# Side-chain swaps in a minibinder for CBR-TTR-21

The target is the *Caenorhabditis* protein CBR-TTR-21.

Target sequence: MTSTTTILFISVFAFAQLTDAVLNTVGSAQTISVTGRLICQGQPARNVLVKMYEDGTIWDSKLDSTKTSNDGTFRVSGSYTKIFTLDPKVNIYHKCNYNGLCSKKVTINIPDYAVASGRGSSTNYDIGTLNLANQFSGETTDCIH

Starting binder: NIEIKIKKDKDGDDEEEEDLKDDKDIKKNYERLREYAEENGDDKDDNITYYIYVARDGSGKPAKVYEFKAKDLKKQVEKILQ

Predicted complex (target, then binder):
Amino acid sequence: MTSTTTILFISVFAFAQLTDAVLNTVGSAQTISVTGRLICQGQPARNVLVKMYEDGTIWDSKLDSTKTSNDGTFRVSGSYTKIFTLDPKVNIYHKCNYNGLCSKKVTINIPDYAVASGRGSSTNYDIGTLNLANQFSGETTDCIH
Amino acid sequence: NIEIKIKKDKDGDDEEEEDLKDDKDIKKNYERLREYAEENGDDKDDNITYYIYVARDGSGKPAKVYEFKAKDLKKQVEKILQ
Repeated sequence: MTSTTTILFISVFAFAQLTDAVLNTVGSAQTISVTGRLICQGQPARNVLVKMYEDGTIWDSKLDSTKTSNDGTFRVSGSYTKIFTLDPKVNIYHKCNYNGLCSKKVTINIPDYAVASGRGSSTNYDIGTLNLANQFSGETTDCIH
Repeated sequence: NIEIKIKKDKDGDDEEEEDLKDDKDIKKNYERLREYAEENGDDKDDNITYYIYVARDGSGKPAKVYEFKAKDLKKQVEKILQ
């Protein structure tokens, strides 16, 4: 009784594991980790909203969201399964030298080589220290984030 | 331009966020929102709440926020488009 039932359960379990392996390899898992430090005129830019997106054709899909720590540092990391290489970007929403109701948005495009495929990524892309008091090309006013 | 963002919240813990890419054609952006509702509107899960944010780019004014349950997605999007 138990031997026949055990054999049947083992066979079903083995088949399910094979199908999971095939489905997981149909698309390539891609990972990206981005770090940096934000300052405003020499002071850490604390609690600054940082979002990372996949730059899609019609919609930008959020990969991760965080706020900078007390020393102005941040890390955003995420993964996405897709046939083509991800086009990641990082949006920084800040009020450095700005008193308006909305935020200023700075976008940092992340190069394709920073994206890791397959096994767990050890690759990290560090944008370094960014002074939000600078003028940035393409900086916009953002009222949604 | 017009900014559109969609947040999909399931059970308060599972947040998906889609930002419509900037396009100068406001009519096209509204049509893309309608397409989103058609593609996603059949999921009537009572535990899913949608938040749709709409703002004129560069206006300086806060976004309009529309909050509703998944069952109302198609209906509420049509109201936004009016």

Every structure and binding outcome described here is a computational prediction, not a measurement.

## Candidate 1

Binder Glu18 to Lys, in strand 2, comes with Arg32 to Val, in helix 1. Glu18 touches target Trp59 and hydrogen-bonds to Ser61; Arg32 rests on target Ile58. Under these swaps, the interface is predicted to become much stronger.

Lys18 keeps the Trp59 contact and the hydrogen bond, Val32 adds contact with Trp59, and binder Ala63 gains a backbone hydrogen bond to target Cys143. Positive charge near target Asp60 may help, though neither swap is tested alone. This candidate becomes the parent, the design on which further swaps are made.

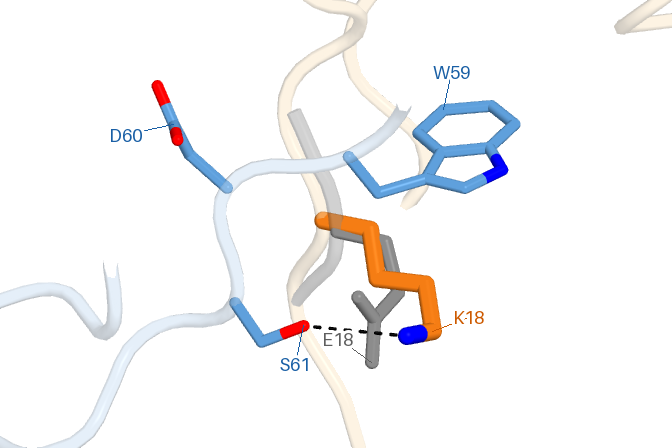
Glu18 to Lys, with the old side chain gray, the new one orange, and target Trp59, Asp60 and Ser61 blue. Throughout, dashed lines are the polar contacts of just the one model drawn; only those that persist from model to model count as bonds in the text.

## Candidate 2

Binder Lys5 to Arg changes a strand 1 residue lying against target Ile144 and His145. Lys21 to His changes a loop residue salt-bridged to target Asp55 and Asp60. The binder with both is predicted to outbind the parent.

Arg5 adds a hydrogen bond to His145, while His21 hydrogen-bonds to both aspartates without placing a like charge near target Lys89. Either could contribute, and both carry forward.

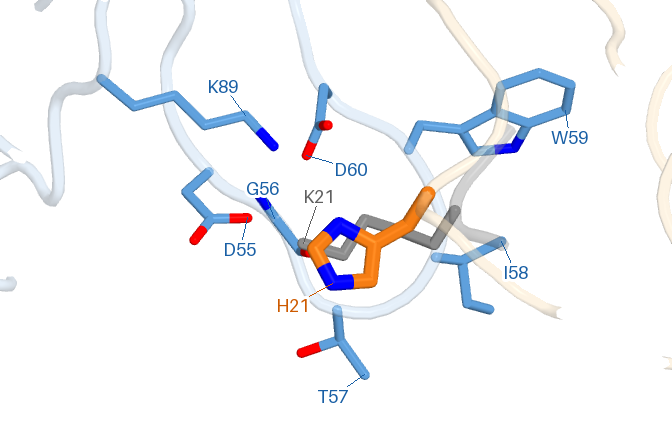
Lys21 to His beside target Asp55, Ile58, Asp60 and Lys89.

## Candidate 3

Binder Asp19 to Phe replaces a strand 2 side chain hydrogen-bonded to target Tyr53. Assessed computationally, the binder underperforms the parent.

Phe19 contacts target Tyr53 and Ile144 but gives up that bond, and binder Glu3 loses its bond to the target Cys143 backbone. The ring may be too bulky here. The parent stays.

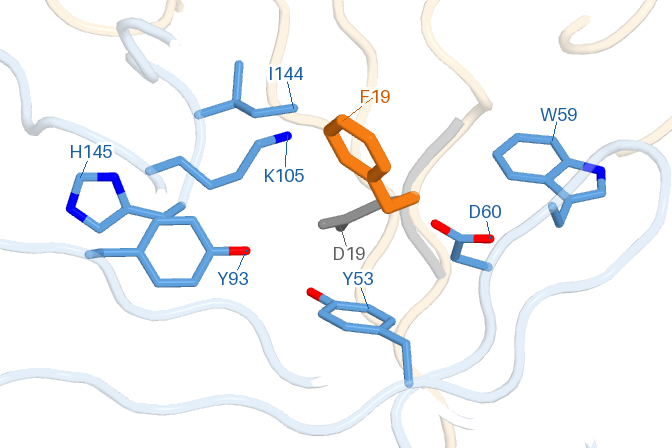
Asp19 to Phe near target Tyr53, Asp60 and Ile144.

## Candidate 4

Binder Glu17 to Ser and Lys18 to Gln both alter strand 2. Glu17 forms salt bridges with target Lys51 and Lys62, and Lys18 leans on target Trp59. By the model's reckoning, this variant is a much weaker binder than the parent.

It cannot be placed reliably on the target and is dropped. Losing the salt bridges is a plausible cause, though Gln18 may share the blame.

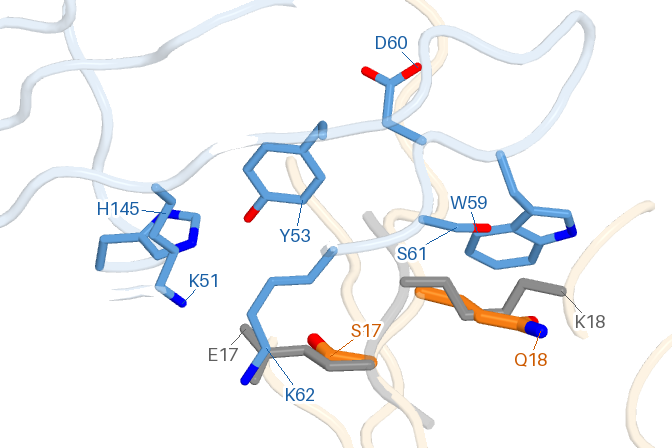
Glu17 to Ser and Lys18 to Gln, overlaid on the parent's pose near target Lys51, Trp59 and Lys62.

## Candidate 5

Binder Val32 to Trp accompanies Ala55 to Asn, in strand 3. Val32 touches target Ile58 and Trp59; Ala55 touches target Cys143. The pair is expected to weaken binding greatly.

No dependable complex emerges, and neither swap is kept. Tryptophan might crowd the helix against the target, but its effect is not isolated.

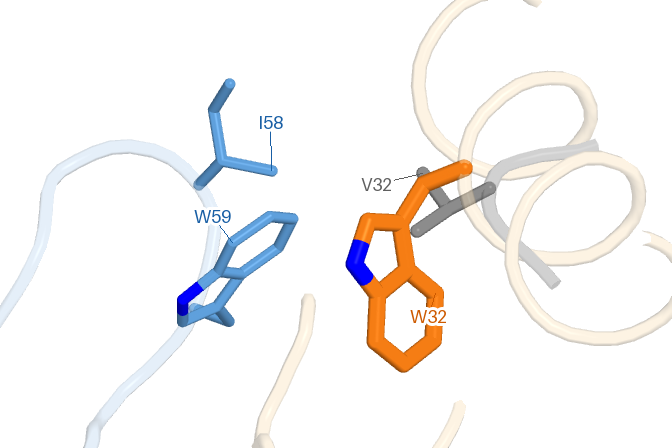
Val32 to Trp beside target Ile58 and Trp59.

## Candidate 6

Binder Ala55 to Glu comes with Gly60 to Ser. Ala55 meets target Cys143, while Gly60, in a loop, grazes target Leu101 and Cys102. Under these swaps, the modelled interface becomes neither clearly stronger nor weaker.

Glu55 still meets Cys143 and Ser60 only brushes the target, which may explain the tie. The parent stays.

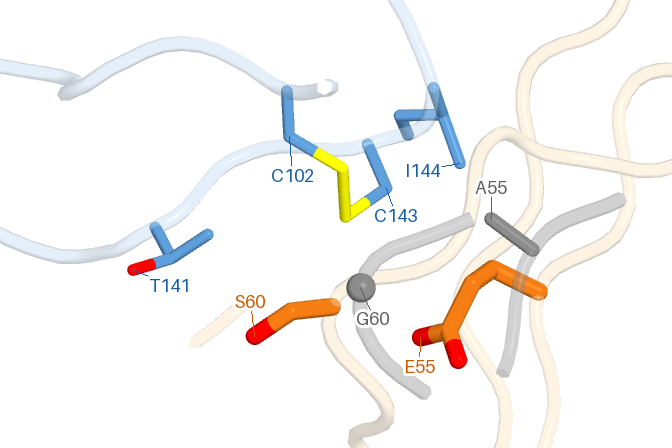
Gly60 to Ser and Ala55 to Glu near target Cys102, Cys143 and Ile144.

## Candidate 7

Binder Ala55 to Met alone changes the contact with target Cys143. The binder with this swap is predicted to fall far short of the parent.

Met55 also reaches target Ile144, but binder Glu3 loses its bond to Cys143 and binder Pro62 leaves target Leu101. A long hydrophobic side chain may displace its neighbours. Alanine remains.

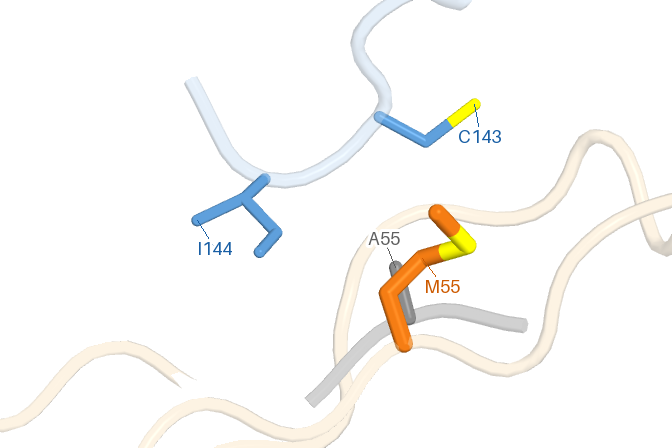
Ala55 to Met against target Cys143 and Ile144.

## Candidate 8

Binder Lys18 to Glu is paired with His21 to Phe. Lys18 touches target Trp59; His21 hydrogen-bonds to target Asp55, Asp60 and the Gly56 backbone. Assessed by prediction, the binder greatly underperforms the parent.

Its position on the target is uncertain, and it is set aside. Phenylalanine cannot make those side-chain bonds, and Glu18 adds negative charge near an acidic patch, so both may hurt.

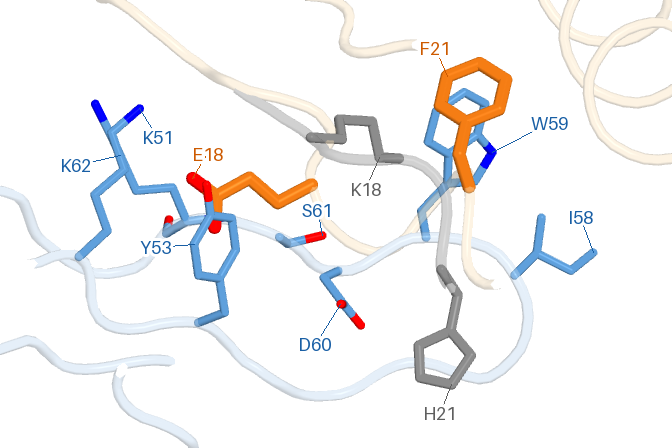
His21 to Phe and Lys18 to Glu, overlaid on the parent's pose near target Ile58, Trp59 and Asp60.

## Candidate 9

Binder Glu17 to Asp shortens the partner of target Lys51 and Lys62, while Lys18 to Glu reverses the charge beside target Trp59. By the model's reckoning, this variant binds far more weakly than the parent.

There is no trustworthy arrangement to inspect. Aspartate may reach the lysines poorly, the charge reversal may be costly, or both. Neither is kept.

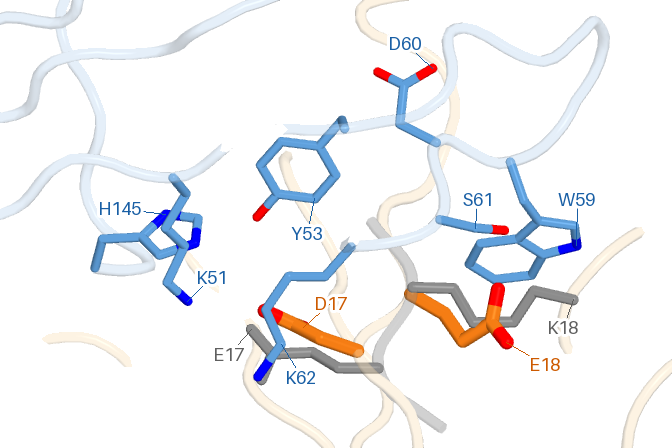
Glu17 to Asp and Lys18 to Glu, overlaid on the parent's pose near target Lys51, Trp59 and Lys62.

## Candidate 10

Binder Glu17 to Met and Leu20 to Met alter strand 2, where Glu17 pairs with the target lysines and Leu20 lies on target Trp59. These swaps are expected to weaken binding sharply.

The prediction settles on no reliable placement, and the parent stays. Lost salt bridges again seem likely to matter, although Met20 could too.

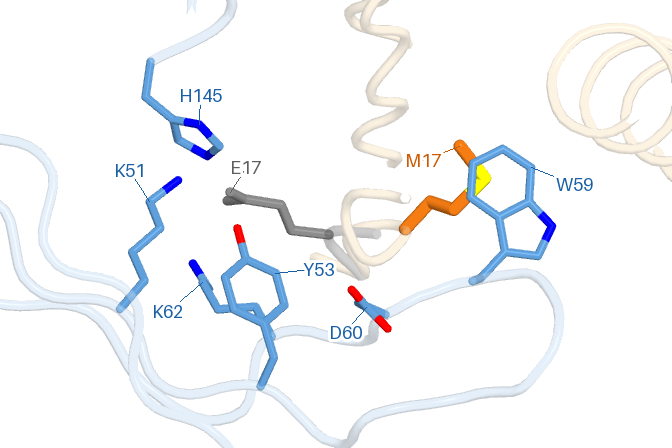
Glu17 to Met, overlaid on the parent's pose near target Lys51, Tyr53 and Lys62.

## Candidate 11

Binder Ile4 to Phe, in strand 1, joins Pro62 to Trp, in a loop. Ile4 skims target Trp59 and Ile144; Pro62 rests on target Leu101. Under these swaps, the interface is predicted to become much weaker.

With the complex unresolved, contacts offer no explanation, though large rings might disturb the binder's own fold. Both swaps are dropped.

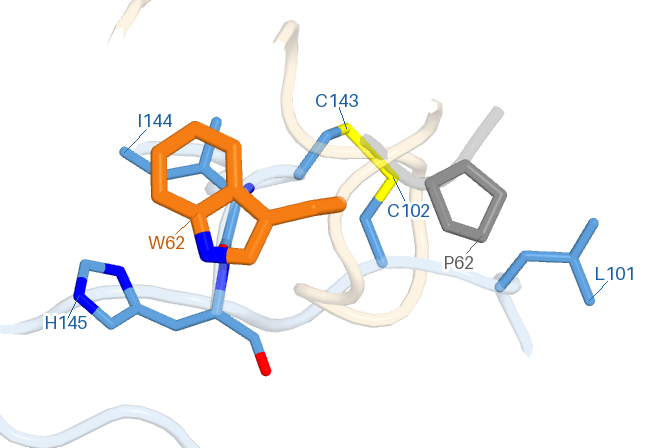
Pro62 to Trp, overlaid on the parent's pose near target Leu101, Cys102 and Cys143.

## Candidate 12

Binder Lys18 to Asn comes with Gly60 to Asn. Lys18 contacts target Trp59, and Gly60 lies at the fringe of target Leu101 and Cys102. The binder with both is predicted to underperform the parent by a wide margin.

No credible binding position results. Losing lysine's charge or glycine's backbone freedom could be responsible. The parent stays.

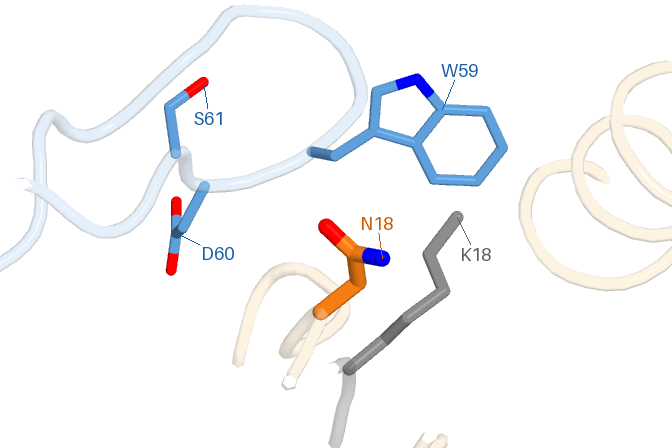
Lys18 to Asn beside target Trp59, Asp60 and Ser61.

## Candidate 13

Binder Ala55 to Phe puts a ring where alanine meets target Cys143. Assessed computationally, the binder falls far below the parent.

Phe55 touches target Ile144 instead, and binder Glu3 loses its hold on Cys143 and Ile144. As with methionine, hydrophobic bulk seems to unsettle this edge. Alanine remains.

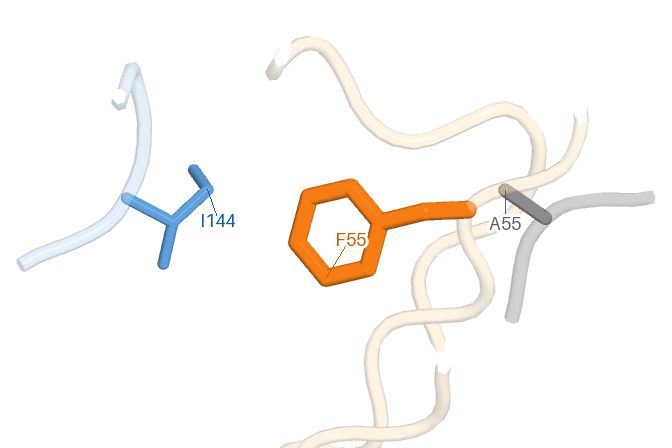
Ala55 to Phe beside target Ile144, with the parent overlaid on the new pose.

## Candidate 14

Binder Arg5 to Tyr accompanies His21 to Tyr. Arg5 hydrogen-bonds to target His145 and the Ile144 backbone; His21 engages target Asp55 and Asp60. By the model's reckoning, this variant is a far weaker binder than the parent.

Its placement is unreliable, and it is discarded. Tyrosine may fit the acidic loop poorly, but the two effects cannot be separated.

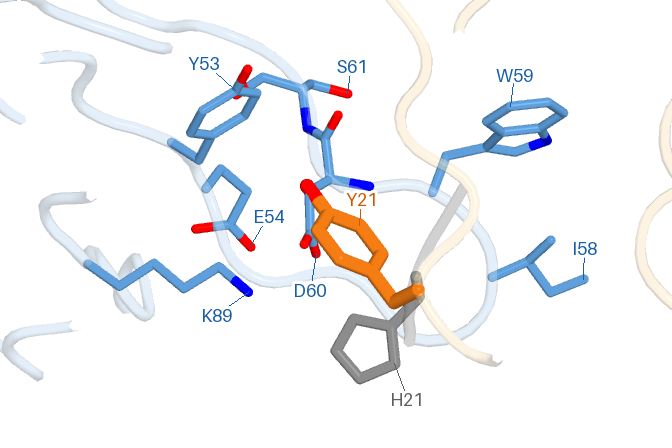
His21 to Tyr, overlaid on the parent's pose near target Ile58, Asp60 and Lys89.

## Candidate 15

Binder Asp19 to Val comes with Val32 to Arg. Asp19 hydrogen-bonds to target Tyr53, and Val32 touches target Ile58 and Trp59. The pair is expected to improve binding.

Val19 nestles against target Tyr53 and Ile144, binder Glu17 now hydrogen-bonds to that tyrosine, and Arg32 touches only Ile58. Valine is compact and favours strands, so it may fit where phenylalanine does not, though Arg32 could contribute. Both carry forward.

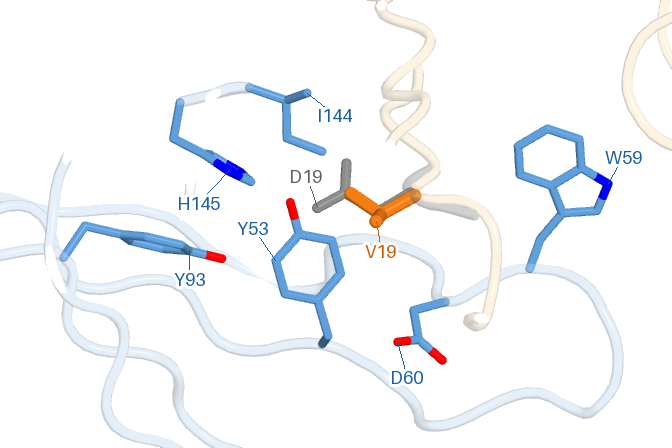
Asp19 to Val near target Tyr53, Asp60 and Ile144.

## Candidate 16

Binder Arg5 to Tyr joins Ala55 to Gln. Arg5 lies along target Ile144 and His145, and Ala55 against target Cys143. Under these swaps, the computed interface becomes much weaker.

Tyr5 hydrogen-bonds to target Lys51 and His145, and Gln55 to the Cys143 backbone, yet binder Glu3 loses contacts with Cys143 and Ile144. The new bonds apparently fail to offset the disturbance. The parent stays.

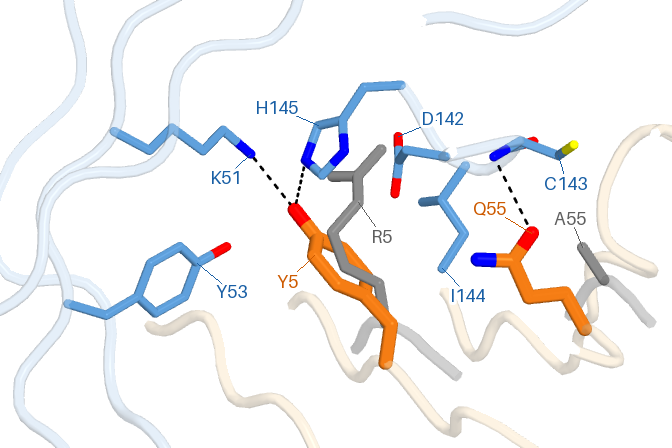
Arg5 to Tyr and Ala55 to Gln near target Lys51, Cys143, Ile144 and His145.

## Candidate 17

Binder His21 to Lys restores the starting residue where histidine hydrogen-bonds to target Asp55 and Asp60. The binder with this swap is predicted to outbind the parent.

Lys21 forms salt bridges with both aspartates and adds packing against target Gly56 and Trp59, probably outweighing repulsion from target Lys89. This suggests that histidine was not the source of candidate 2's gain, although the surrounding sequence differs. Lysine carries forward.

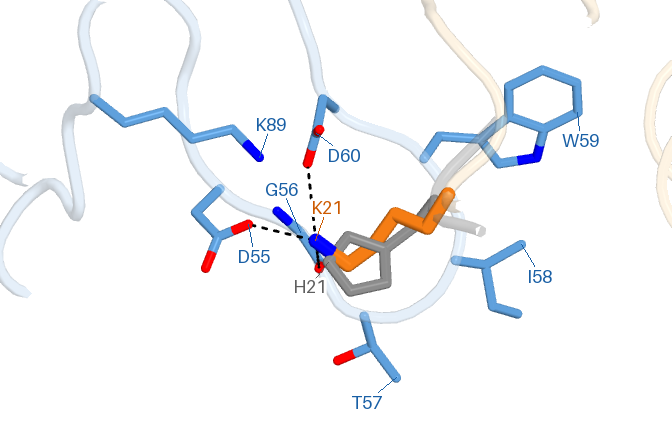
His21 to Lys beside target Asp55, Trp59, Asp60 and Lys89.

## Candidate 18

Binder Arg5 to Lys and Ile6 to Val alter strand 1, where Arg5 touches target Ile144 and His145, and Ile6 touches target Trp59. Assessed by prediction, the binder performs about like the parent.

Both conservative replacements keep the old contacts, which probably explains the tie. Neither is adopted.

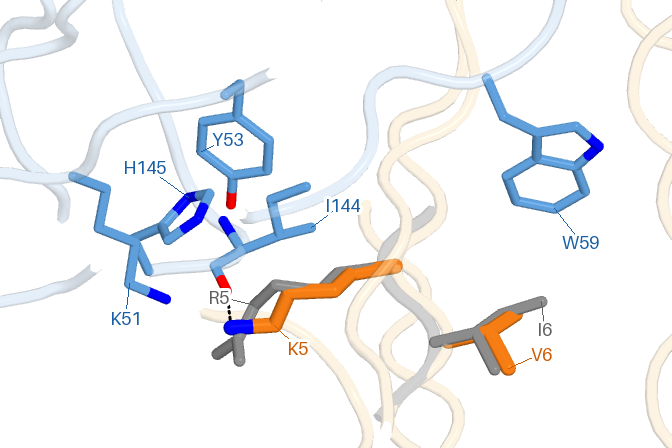
Arg5 to Lys and Ile6 to Val near target Trp59, Ile144 and His145.

## What the target wants from a binder

Candidate 17 is the best overall, predicted to bind far better than the start. Its net swaps are Lys5 to Arg, Glu18 to Lys and Asp19 to Val.

Final binder: NIEIRIKKDKDGDDEEEKVLKDDKDIKKNYERLREYAEENGDDKDDNITYYIYVARDGSGKPAKVYEFKAKDLKKQVEKILQ

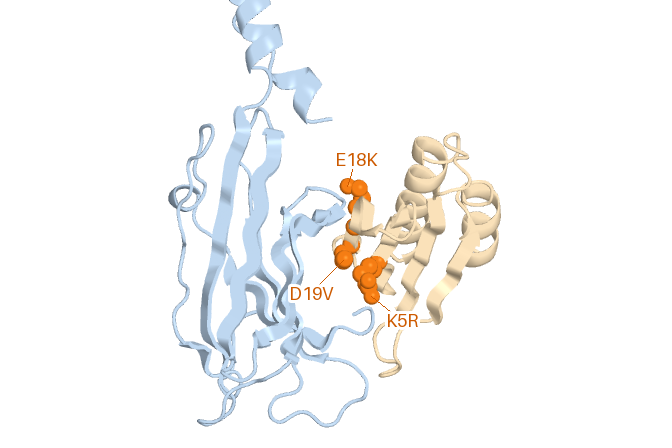
The final complex, with the target pale blue, the binder pale orange and side chains that differ from the start as orange spheres.

The predictions favour an interface built on binder strand 2 and the following loop, whose backbone pairs with target Ile58, Asp60 and Lys62. Along it, they favour glutamate at 17 for target Lys51 and Lys62, and lysine at 21 for target Asp55 and Asp60. Lysine at 18 and a compact hydrophobic residue at 19 also appear preferred, though the support for Glu17, Lys18 and Val19 comes from paired swaps.

Binder Ile6, Leu20 and Tyr36 supply hydrophobic contact around target Trp59. Binder Glu3, Arg5, Tyr53, Ala55 and Ala63 hold the target's tail from Cys143 to His145, with either arginine or lysine apparently acceptable at 5.

The predictions disfavour phenylalanine at binder position 19 and large hydrophobic residues at 55, where alanine serves well and glutamate is tolerated alongside Ser60. Large aromatic residues at 4, 5, 21, 32 and 62 also warrant caution, although each is tried only in a pair. Added contacts tend not to pay in these predictions when they cost the existing hold on the target's tail.